# Designing a minibinder for an Opitutae outer membrane lipoprotein-sorting protein

The target is an outer membrane lipoprotein-sorting protein from Opitutae.

Target sequence: MTAYLATNCKPPLLETTQTIRVAGRIDSGLANESFVLIKKQPNLMLFTIDRKTHQITFGVHGDKVWRRVRIPNRDDEFINIEGDEVYTWKSQARFYDRIIQAHLGDGSILNIEPSDWENIDCLKVKLKDGDGDRVDIYIDPLTMHPLAEEQYRDNGAVQQTKFSDYRDIDGMPIPFNMVTTVDGEVLNRIELESAALNTGIMSRLFEVPDSLL

Starting binder: DDDEQIRRFLRRFGRLFAKFGNADQIFIIFAIIYDSVRYDDDYSDEVRDRLTSIYLEILEYFRRRRRRR

Folding the sequences together gives this model.
Amino acid sequence: MTAYLATNCKPPLLETTQTIRVAGRIDSGLANESFVLIKKQPNLMLFTIDRKTHQITFGVHGDKVWRRVRIPNRDDEFINIEGDEVYTWKSQARFYDRIIQAHLGDGSILNIEPSDWENIDCLKVKLKDGDGDRVDIYIDPLTMHPLAEEQYRDNGAVQQTKFSDYRDIDGMPIPFNMVTTVDGEVLNRIELESAALNTGIMSRLFEVPDSLL
Amino acid sequence: DDDEQIRRFLRRFGRLFAKFGNADQIFIIFAIIYDSVRYDDDYSDEVRDRLTSIYLEILEYFRRRRRRR
């Protein structure tokens, strides 16, 4: 754990990091769309997707999840997200990765062991995340960077995200390339174009719009 | 064409969802696609209606699985 933090989020950064802004492209196989993701401690998130003719924003503010559709020359449309979808969006609003979150008490590390992963000698971190889901994370011991996360189902299905193109962003290594698969079939590809920490993002940007209250 | 492209995409997501249906990543990617296509005038009303129907089926699937705790 200590070596992971020393590489991935030194204790002073862990105490002072309040916001992150990333921008890039997400390729779903149907569309390749630009996005901006903004997070603020502890669990605030705005996820904006820009299309040719409209913009969509998903907002998380505590237990409240909403979306906004913005079309030129029309009033914004605001929609509460309720039910089981809320759980999914709240899970995405966690500020740090699963290992750092578990270190902070949101989830738990179950085991760390050497493991071969795709012919690479890795450290395998077995954890239960803050939602209670079992996740295995493969770390390159030479860099202490996660190479992959894997989740499993009883039917033997495997969801995997591979991380690459790590860049140092104000002392935090951030992967600029992420590929998610289910049993080897690509679900999505994400390429970051920029990332920034602590850019002065105000909490009120995350508040539920008055029209939804 | 766009209709065949979206049908191929939906079959792929249906297969992936059947394998790993309560994965946050699968649902989030579909929710992004659903909203993106729904408001995109490059797609027909028939395509948007089919996406809405599938979205509602996915929500019902999550509802059923969460009740089995």

Every structure and binding effect described here is a computed prediction, and nothing has been measured.

## 1. Leu16, Gln25 and Glu60

What happens with glutamine in place of the binder's Leu16, asparagine in place of Gln25 and lysine in place of Glu60? Leu16, in helix 1, rests against target Val182 and Glu185. Gln25, in helix 2, only grazes the target, and Glu60, in helix 3, makes no lasting contact.

Result: Predicted binding is stronger, and this candidate becomes the working design. Gln16 lies against target Val182 and Leu187 and hydrogen-bonds to the backbone of Glu185 and Val186, while binder Arg12 also reaches Leu187. An amide plausibly suits this exposed strand backbone, but any of the three substitutions could be responsible.

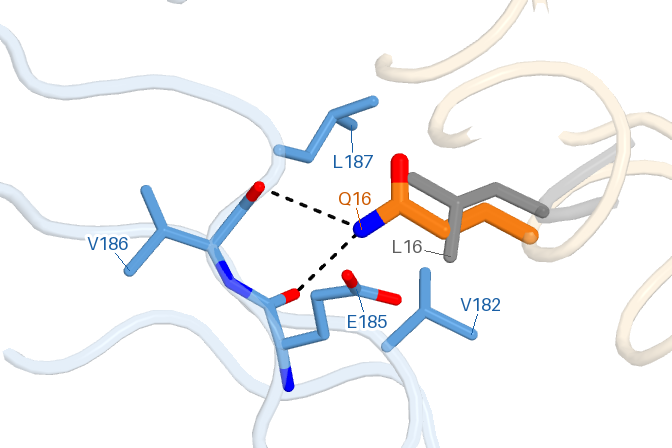
Glutamine (orange) in place of Leu16 (gray), with target Val182, Glu185, Val186 and Leu187 in blue. Each close-up shows one of several predicted models, with close polar atoms joined by dashes; some don't hold up in repeat predictions, and the text doesn't count them.

## 2. Gly21

What does proline in place of Gly21 do? This glycine sits in the loop between the binder's first two helices, with no consistent target contact.

Result: The substitution is expected to hurt, so glycine stays. The Pro21 backbone and binder Tyr61 both hydrogen-bond to target Arg153, but binder Arg12 and Phe13 lose touch with target Leu187. A stiffer loop may seat helix 1 less well.

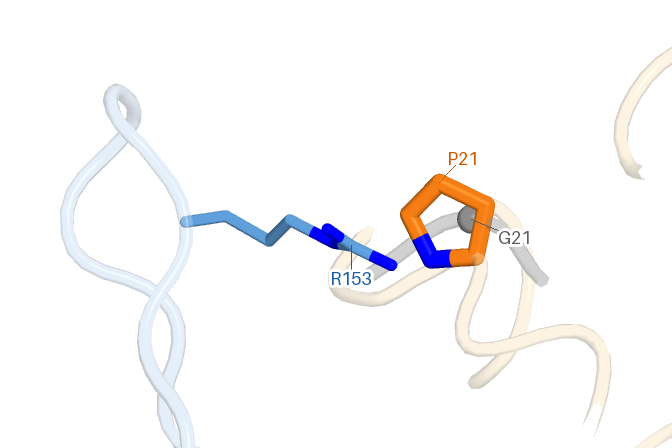
Proline in place of Gly21, with target Arg153.

## 3. Asp24, Asn25 and Phe27

How does helix 2 respond to arginine in place of Asp24, alanine in place of Asn25 and threonine in place of Phe27? Asp24 hydrogen-bonds to target Thr88 and Ser91, near the like-charged Asp131. Asn25 skims the surface, and Phe27 covers target Glu85, Thr88 and Trp89.

Result: This candidate is predicted to bind more weakly and is dropped. Arg24 bonds to target Ser91 and Gln92 but approaches the positive Arg98. Thr27 retains only target Thr88, and binder Tyr55 loses its bond to target Glu85. Lost aromatic packing and charge repulsion may both contribute.

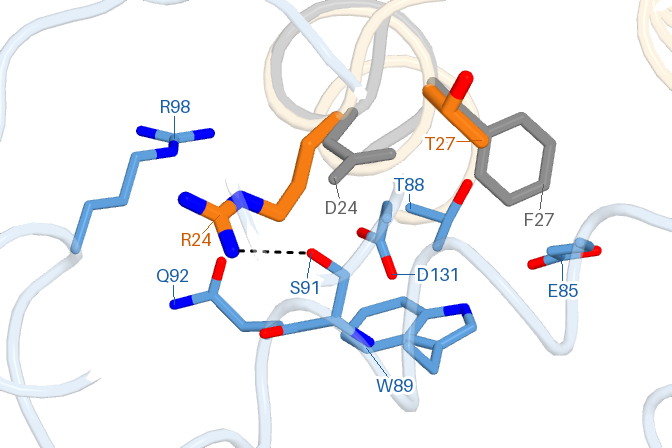
Arginine in place of Asp24 and threonine in place of Phe27, with target Glu85, Thr88, Trp89, Ser91, Gln92, Arg98 and Asp131.

## 4. Asp35, Tyr39 and Tyr55

What about serine in place of Asp35, leucine in place of Tyr39 and histidine in place of Tyr55? In helix 2, Asp35 forms a salt bridge with target Arg51, bonds to His54 and touches Ile56, while Tyr39 leans on target His54 and Val69. Tyr55, in helix 3, hydrogen-bonds to target Glu85.

Result: Predicted binding is weaker, and the working design stands. Ser35 keeps target Ile56 and bonds to Arg67, Leu39 holds only target Val69, and His55 scarcely reaches target Glu85. The smaller side chains probably give up useful contact, though their separate effects are unknown.

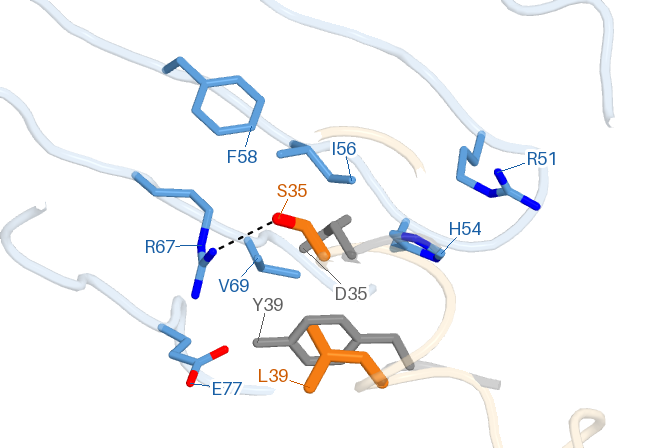
Leucine in place of Tyr39 and serine in place of Asp35, with target residues including Arg51, His54, Ile56, Arg67 and Val69.

## 5. Ala23

Does serine in place of Ala23 make a difference? This binder loop residue just brushes target Arg153 and Gln159.

Result: The substitution is expected to help and joins the working design. Ser23 hydrogen-bonds to target Gln159, and binder Asn25 settles against the same residue, although binder Lys19 loses its salt bridge to target Asp183. The hydroxyl likely supplies a polar partner while adding little bulk.

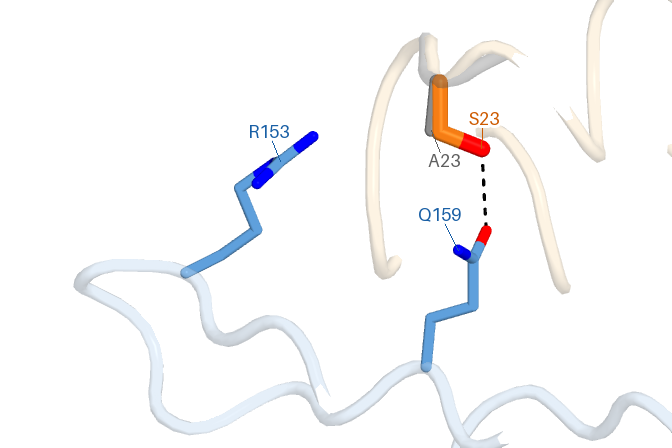
Serine in place of Ala23, with target Arg153 and Gln159.

## 6. Lys19

What changes with arginine in place of Lys19? This helix 1 lysine touches target Asp183 and bonds through its own backbone to target Asn155.

Result: Predicted binding is about the same, so lysine remains. Arg19 adds a salt bridge to target Asp183, packing against Ala157 and a bond to the Asn155 backbone. The new polar contacts may only repay the cost of displacing water.

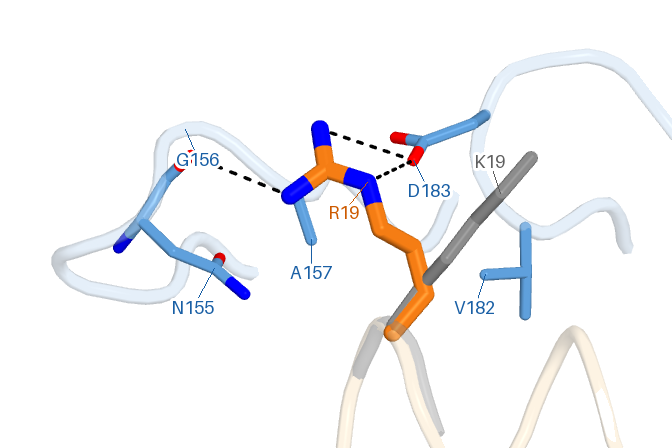
Arginine in place of Lys19, with target Asn155, Gly156, Ala157, Val182 and Asp183.

## 7. Arg38

How does alanine in place of Arg38 fare? This helix 2 arginine holds its positive charge close to target Arg67.

Result: Little changes in predicted binding, and Arg38 is retained. Ala38 has no regular target partner, while binder Ala31 gains contact with target Trp89. Removing the like-charge pairing brings no clear benefit, which suggests the repulsion is mild.

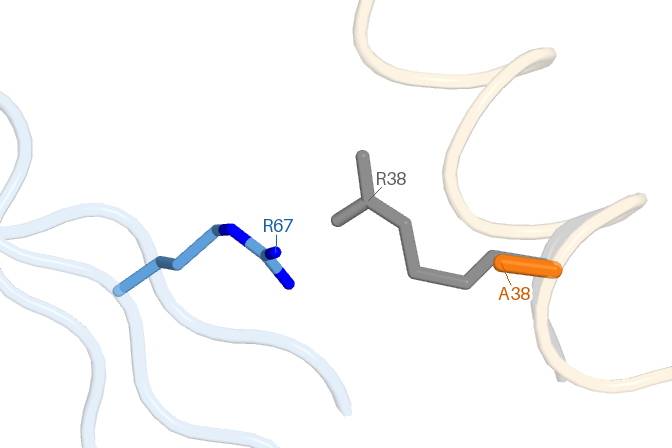
Alanine in place of Arg38, with target Arg67.

## 8. Asp35

What follows from glutamine in place of Asp35? The helix 2 aspartate pairs with target Arg51, bonds to His54 and rests on Ile56.

Result: The candidate is predicted to bind about as tightly, and Asp35 stays. Gln35 packs against target Ile56 and Arg67 and bonds to the latter. Binder Asp40 takes over the salt bridge to target Arg51, and binder Ser36 bonds to target Glu33. One polar network appears able to stand in for another.

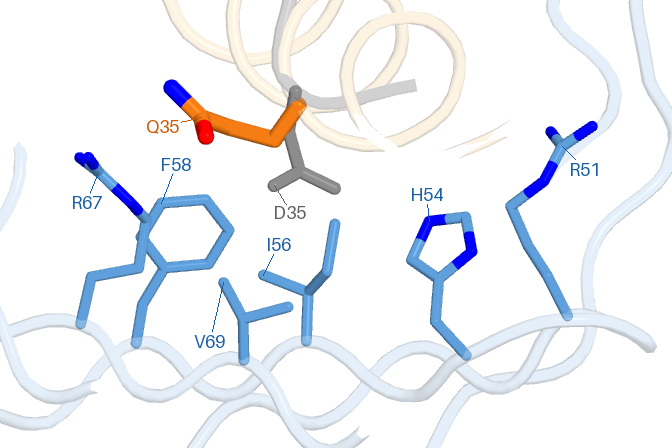
Glutamine in place of Asp35, with target Arg51, His54, Ile56, Phe58, Arg67 and Val69.

## 9. Ile33

What is the effect of phenylalanine in place of Ile33? This helix 2 isoleucine makes a hydrophobic contact with target Leu30.

Result: Predicted binding is much weaker, so isoleucine is kept. Phe33 still touches target Leu30, and the contacts do not explain the drop. One possibility is that the larger, flat ring fits poorly where a branched side chain sits comfortably.

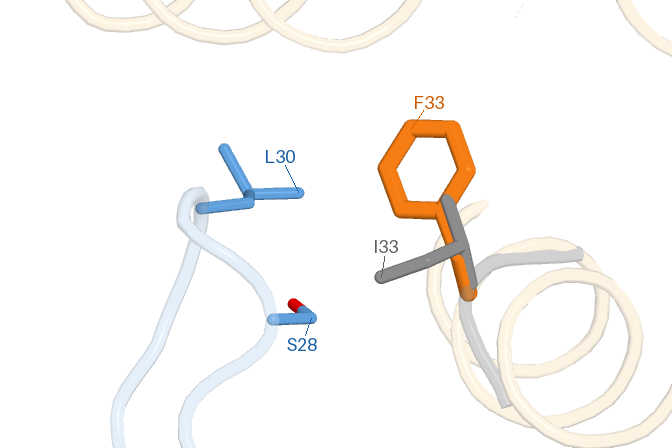
Phenylalanine in place of Ile33, with target Ser28 and Leu30.

## 10. Arg12, Phe20 and Phe62

What comes of lysine in place of Arg12, methionine in place of Phe20 and tyrosine in place of Phe62? In helix 1, Arg12 bonds to the target backbone at Ser28, Val186 and Leu187, and Phe20 spans target Gln151 to Arg153 and Ala157 to Gln159. Phe62, in helix 3, lies against target Asp84 and Glu85.

Result: Together these substitutions are expected to hurt, and none is adopted. Of those backbone bonds, Lys12 keeps only the one to Val186. Met20 loses target Gln151 and Tyr152 but gains Val182. Tyr62 shifts to bond with target Thr88, which loses its bond to binder Asp24. Lysine probably cannot bridge backbone groups as arginine's forked tip does, but the other substitutions may also matter.

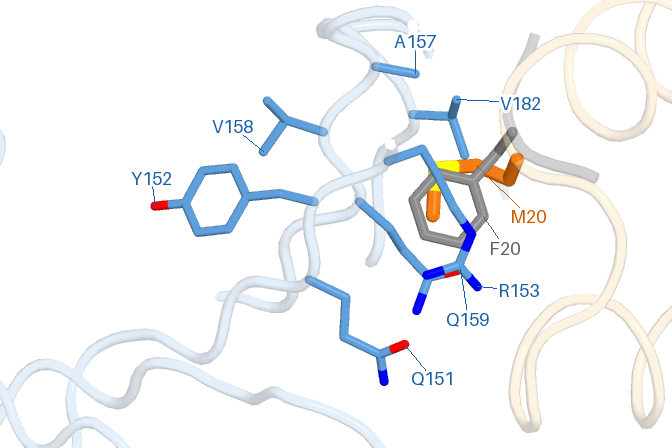
Methionine in place of Phe20, with target Gln151, Tyr152, Arg153, Ala157, Val158, Gln159 and Val182.

## 11. Ile29

How does the interface take arginine in place of Ile29? The helix 2 isoleucine sits against target Leu187 and Asn188.

Result: The candidate is predicted to bind more weakly and is set aside. Arg29 bonds to the target backbone at Ser28 and Leu187. However, binder Arg12 loses its own bond to Ser28, and binder Phe9 comes away from target Ser28 and Leu30. The long, charged side chain seems to compete with its neighbors in a partly hydrophobic patch.

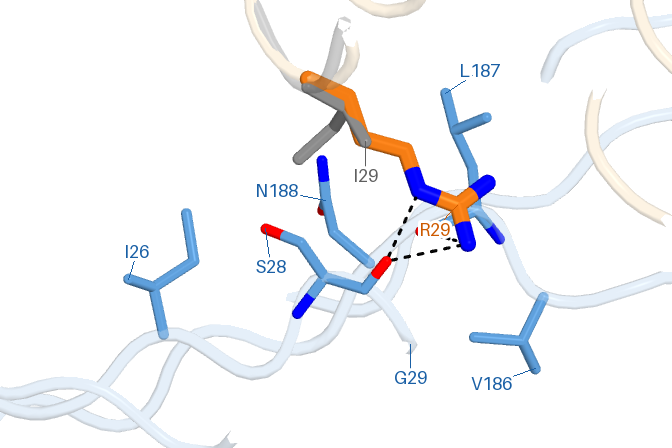
Arginine in place of Ile29, with target Ile26, Ser28, Gly29, Val186, Leu187 and Asn188.

## 12. Phe62

What does methionine in place of Phe62 do? The helix 3 ring rests on target Asp84 and Glu85.

Result: This candidate is predicted to bind more tightly, and Met62 enters the working design. It touches the same target residues, while binder Tyr61 gains a hydrogen bond to target Arg153 and binder Arg69 a salt bridge to target Asp133. A slimmer, flexible side chain may let helix 3 settle more favorably.

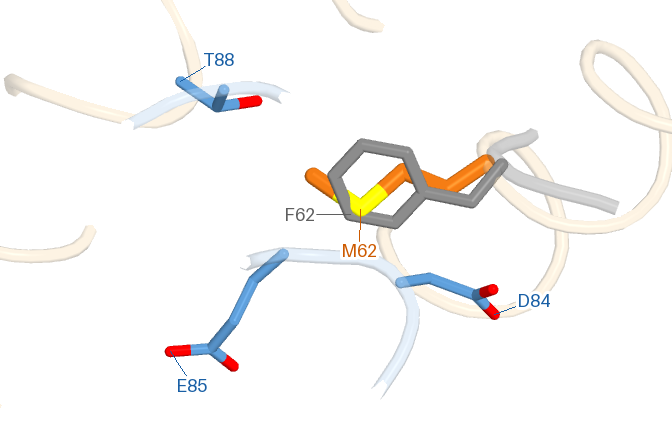
Methionine in place of Phe62, with target Asp84, Glu85 and Thr88.

## 13. Lys19 alongside Met62

With Met62 present, what does arginine in place of Lys19 do? The helix 1 lysine still touches target Asp183 and makes its backbone bond to Asn155.

Result: Predicted binding is again essentially unchanged, and Lys19 stays. Arg19 pairs with target Asp183 and touches Ala157, while binder Asp24 gains a bond to target Gln92. Either positive side chain seems to serve here.

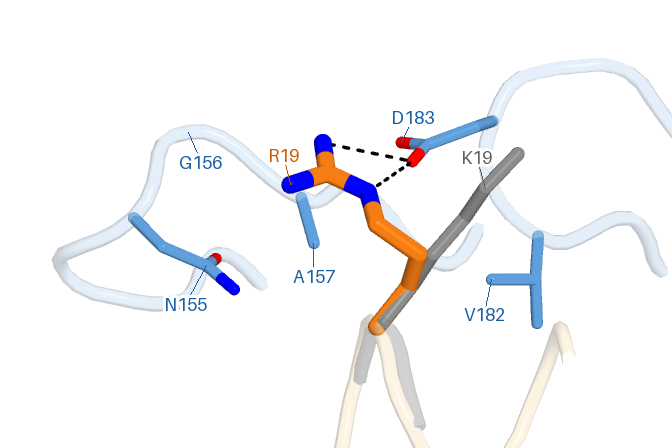
Arginine in place of Lys19, with target Asn155, Gly156, Ala157, Val182 and Asp183.

## 14. Lys19, Tyr55 and Arg65

What if arginine in place of Lys19 comes with phenylalanine in place of Tyr55 and aspartate in place of Arg65? Lys19 contacts target Asn155 and Asp183. In helix 3, Tyr55 touches and bonds to target Glu85, and Arg65 forms a salt bridge with target Asp133.

Result: Predicted binding is far weaker, and the candidate is discarded. No reliable bound arrangement emerges, so its contacts are unknown. Since Arg19 alone is neutral, suspicion falls on helix 3: Phe55 lacks the bonding hydroxyl, and Asp65 could repel target Asp133.

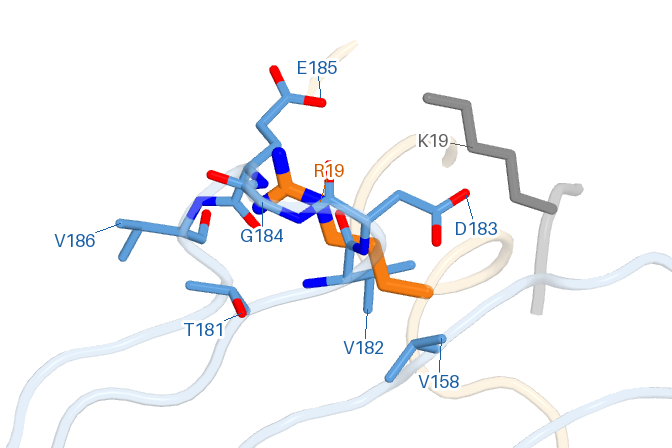
Arginine in place of Lys19, overlaid on the working design's pose, with target Val158 and Thr181 through Val186.

## 15. Gln16

How does methionine in place of Gln16 compare? The helix 1 glutamine touches target Val182 and Leu187 and bonds to the backbone of Glu185 and Val186.

Result: Predicted binding holds roughly level, and Gln16 remains. Met16 packs against the same residues without the hydrogen bonds, and binder Arg12 loses contact with target Leu187. Broader packing apparently makes up for the lost bonds.

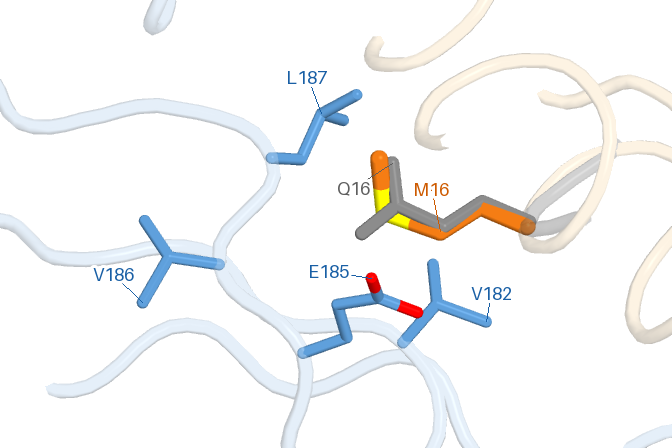
Methionine in place of Gln16, with target Val182, Glu185, Val186 and Leu187.

## The final design and what the predictions favor

Best design: DDDEQIRRFLRRFGRQFAKFGNSDNIFIIFAIIYDSVRYDDDYSDEVRDRLTSIYLEILKYMRRRRRRR

It carries Gln16, Asn25 and Lys60 from candidate 1, Ser23 from candidate 5 and Met62 from candidate 12. It is predicted to bind far more tightly than the starting binder, with a confidently modelled interface.

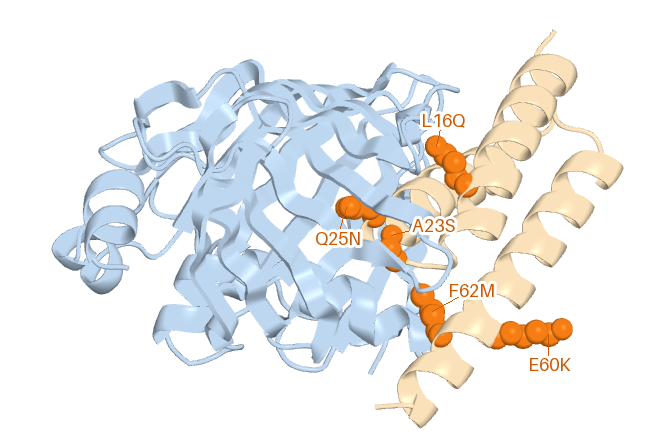
The final complex, with the target pale blue, the binder pale orange and the side chains that differ from the start as orange spheres.

Around target Leu30 and Leu187, the predictions favor branched hydrophobic side chains at binder positions 29 and 33. Arginine at 29 is expected to hurt, and phenylalanine at 33 much more so.

Along the target's strands, they favor a small hydrogen-bonding serine at binder position 23, glutamine or methionine at 16, and glycine over proline in the loop at 21. Binder Arg12 and the aromatic Phe20, Phe27 and Tyr39 also appear to carry the interface, though each is replaced only alongside other substitutions.

Facing the target's acidic Asp84, Glu85 and Asp133, the predictions favor flexible methionine at binder position 62, and probably a hydroxyl-bearing tyrosine at 55 and a positive charge at 65. Avoid removing that hydroxyl and reversing that charge together. Binder positions 19, 35 and 38 look more forgiving, since adding a salt bridge, swapping polar partners or removing a like charge there leaves predicted binding about the same.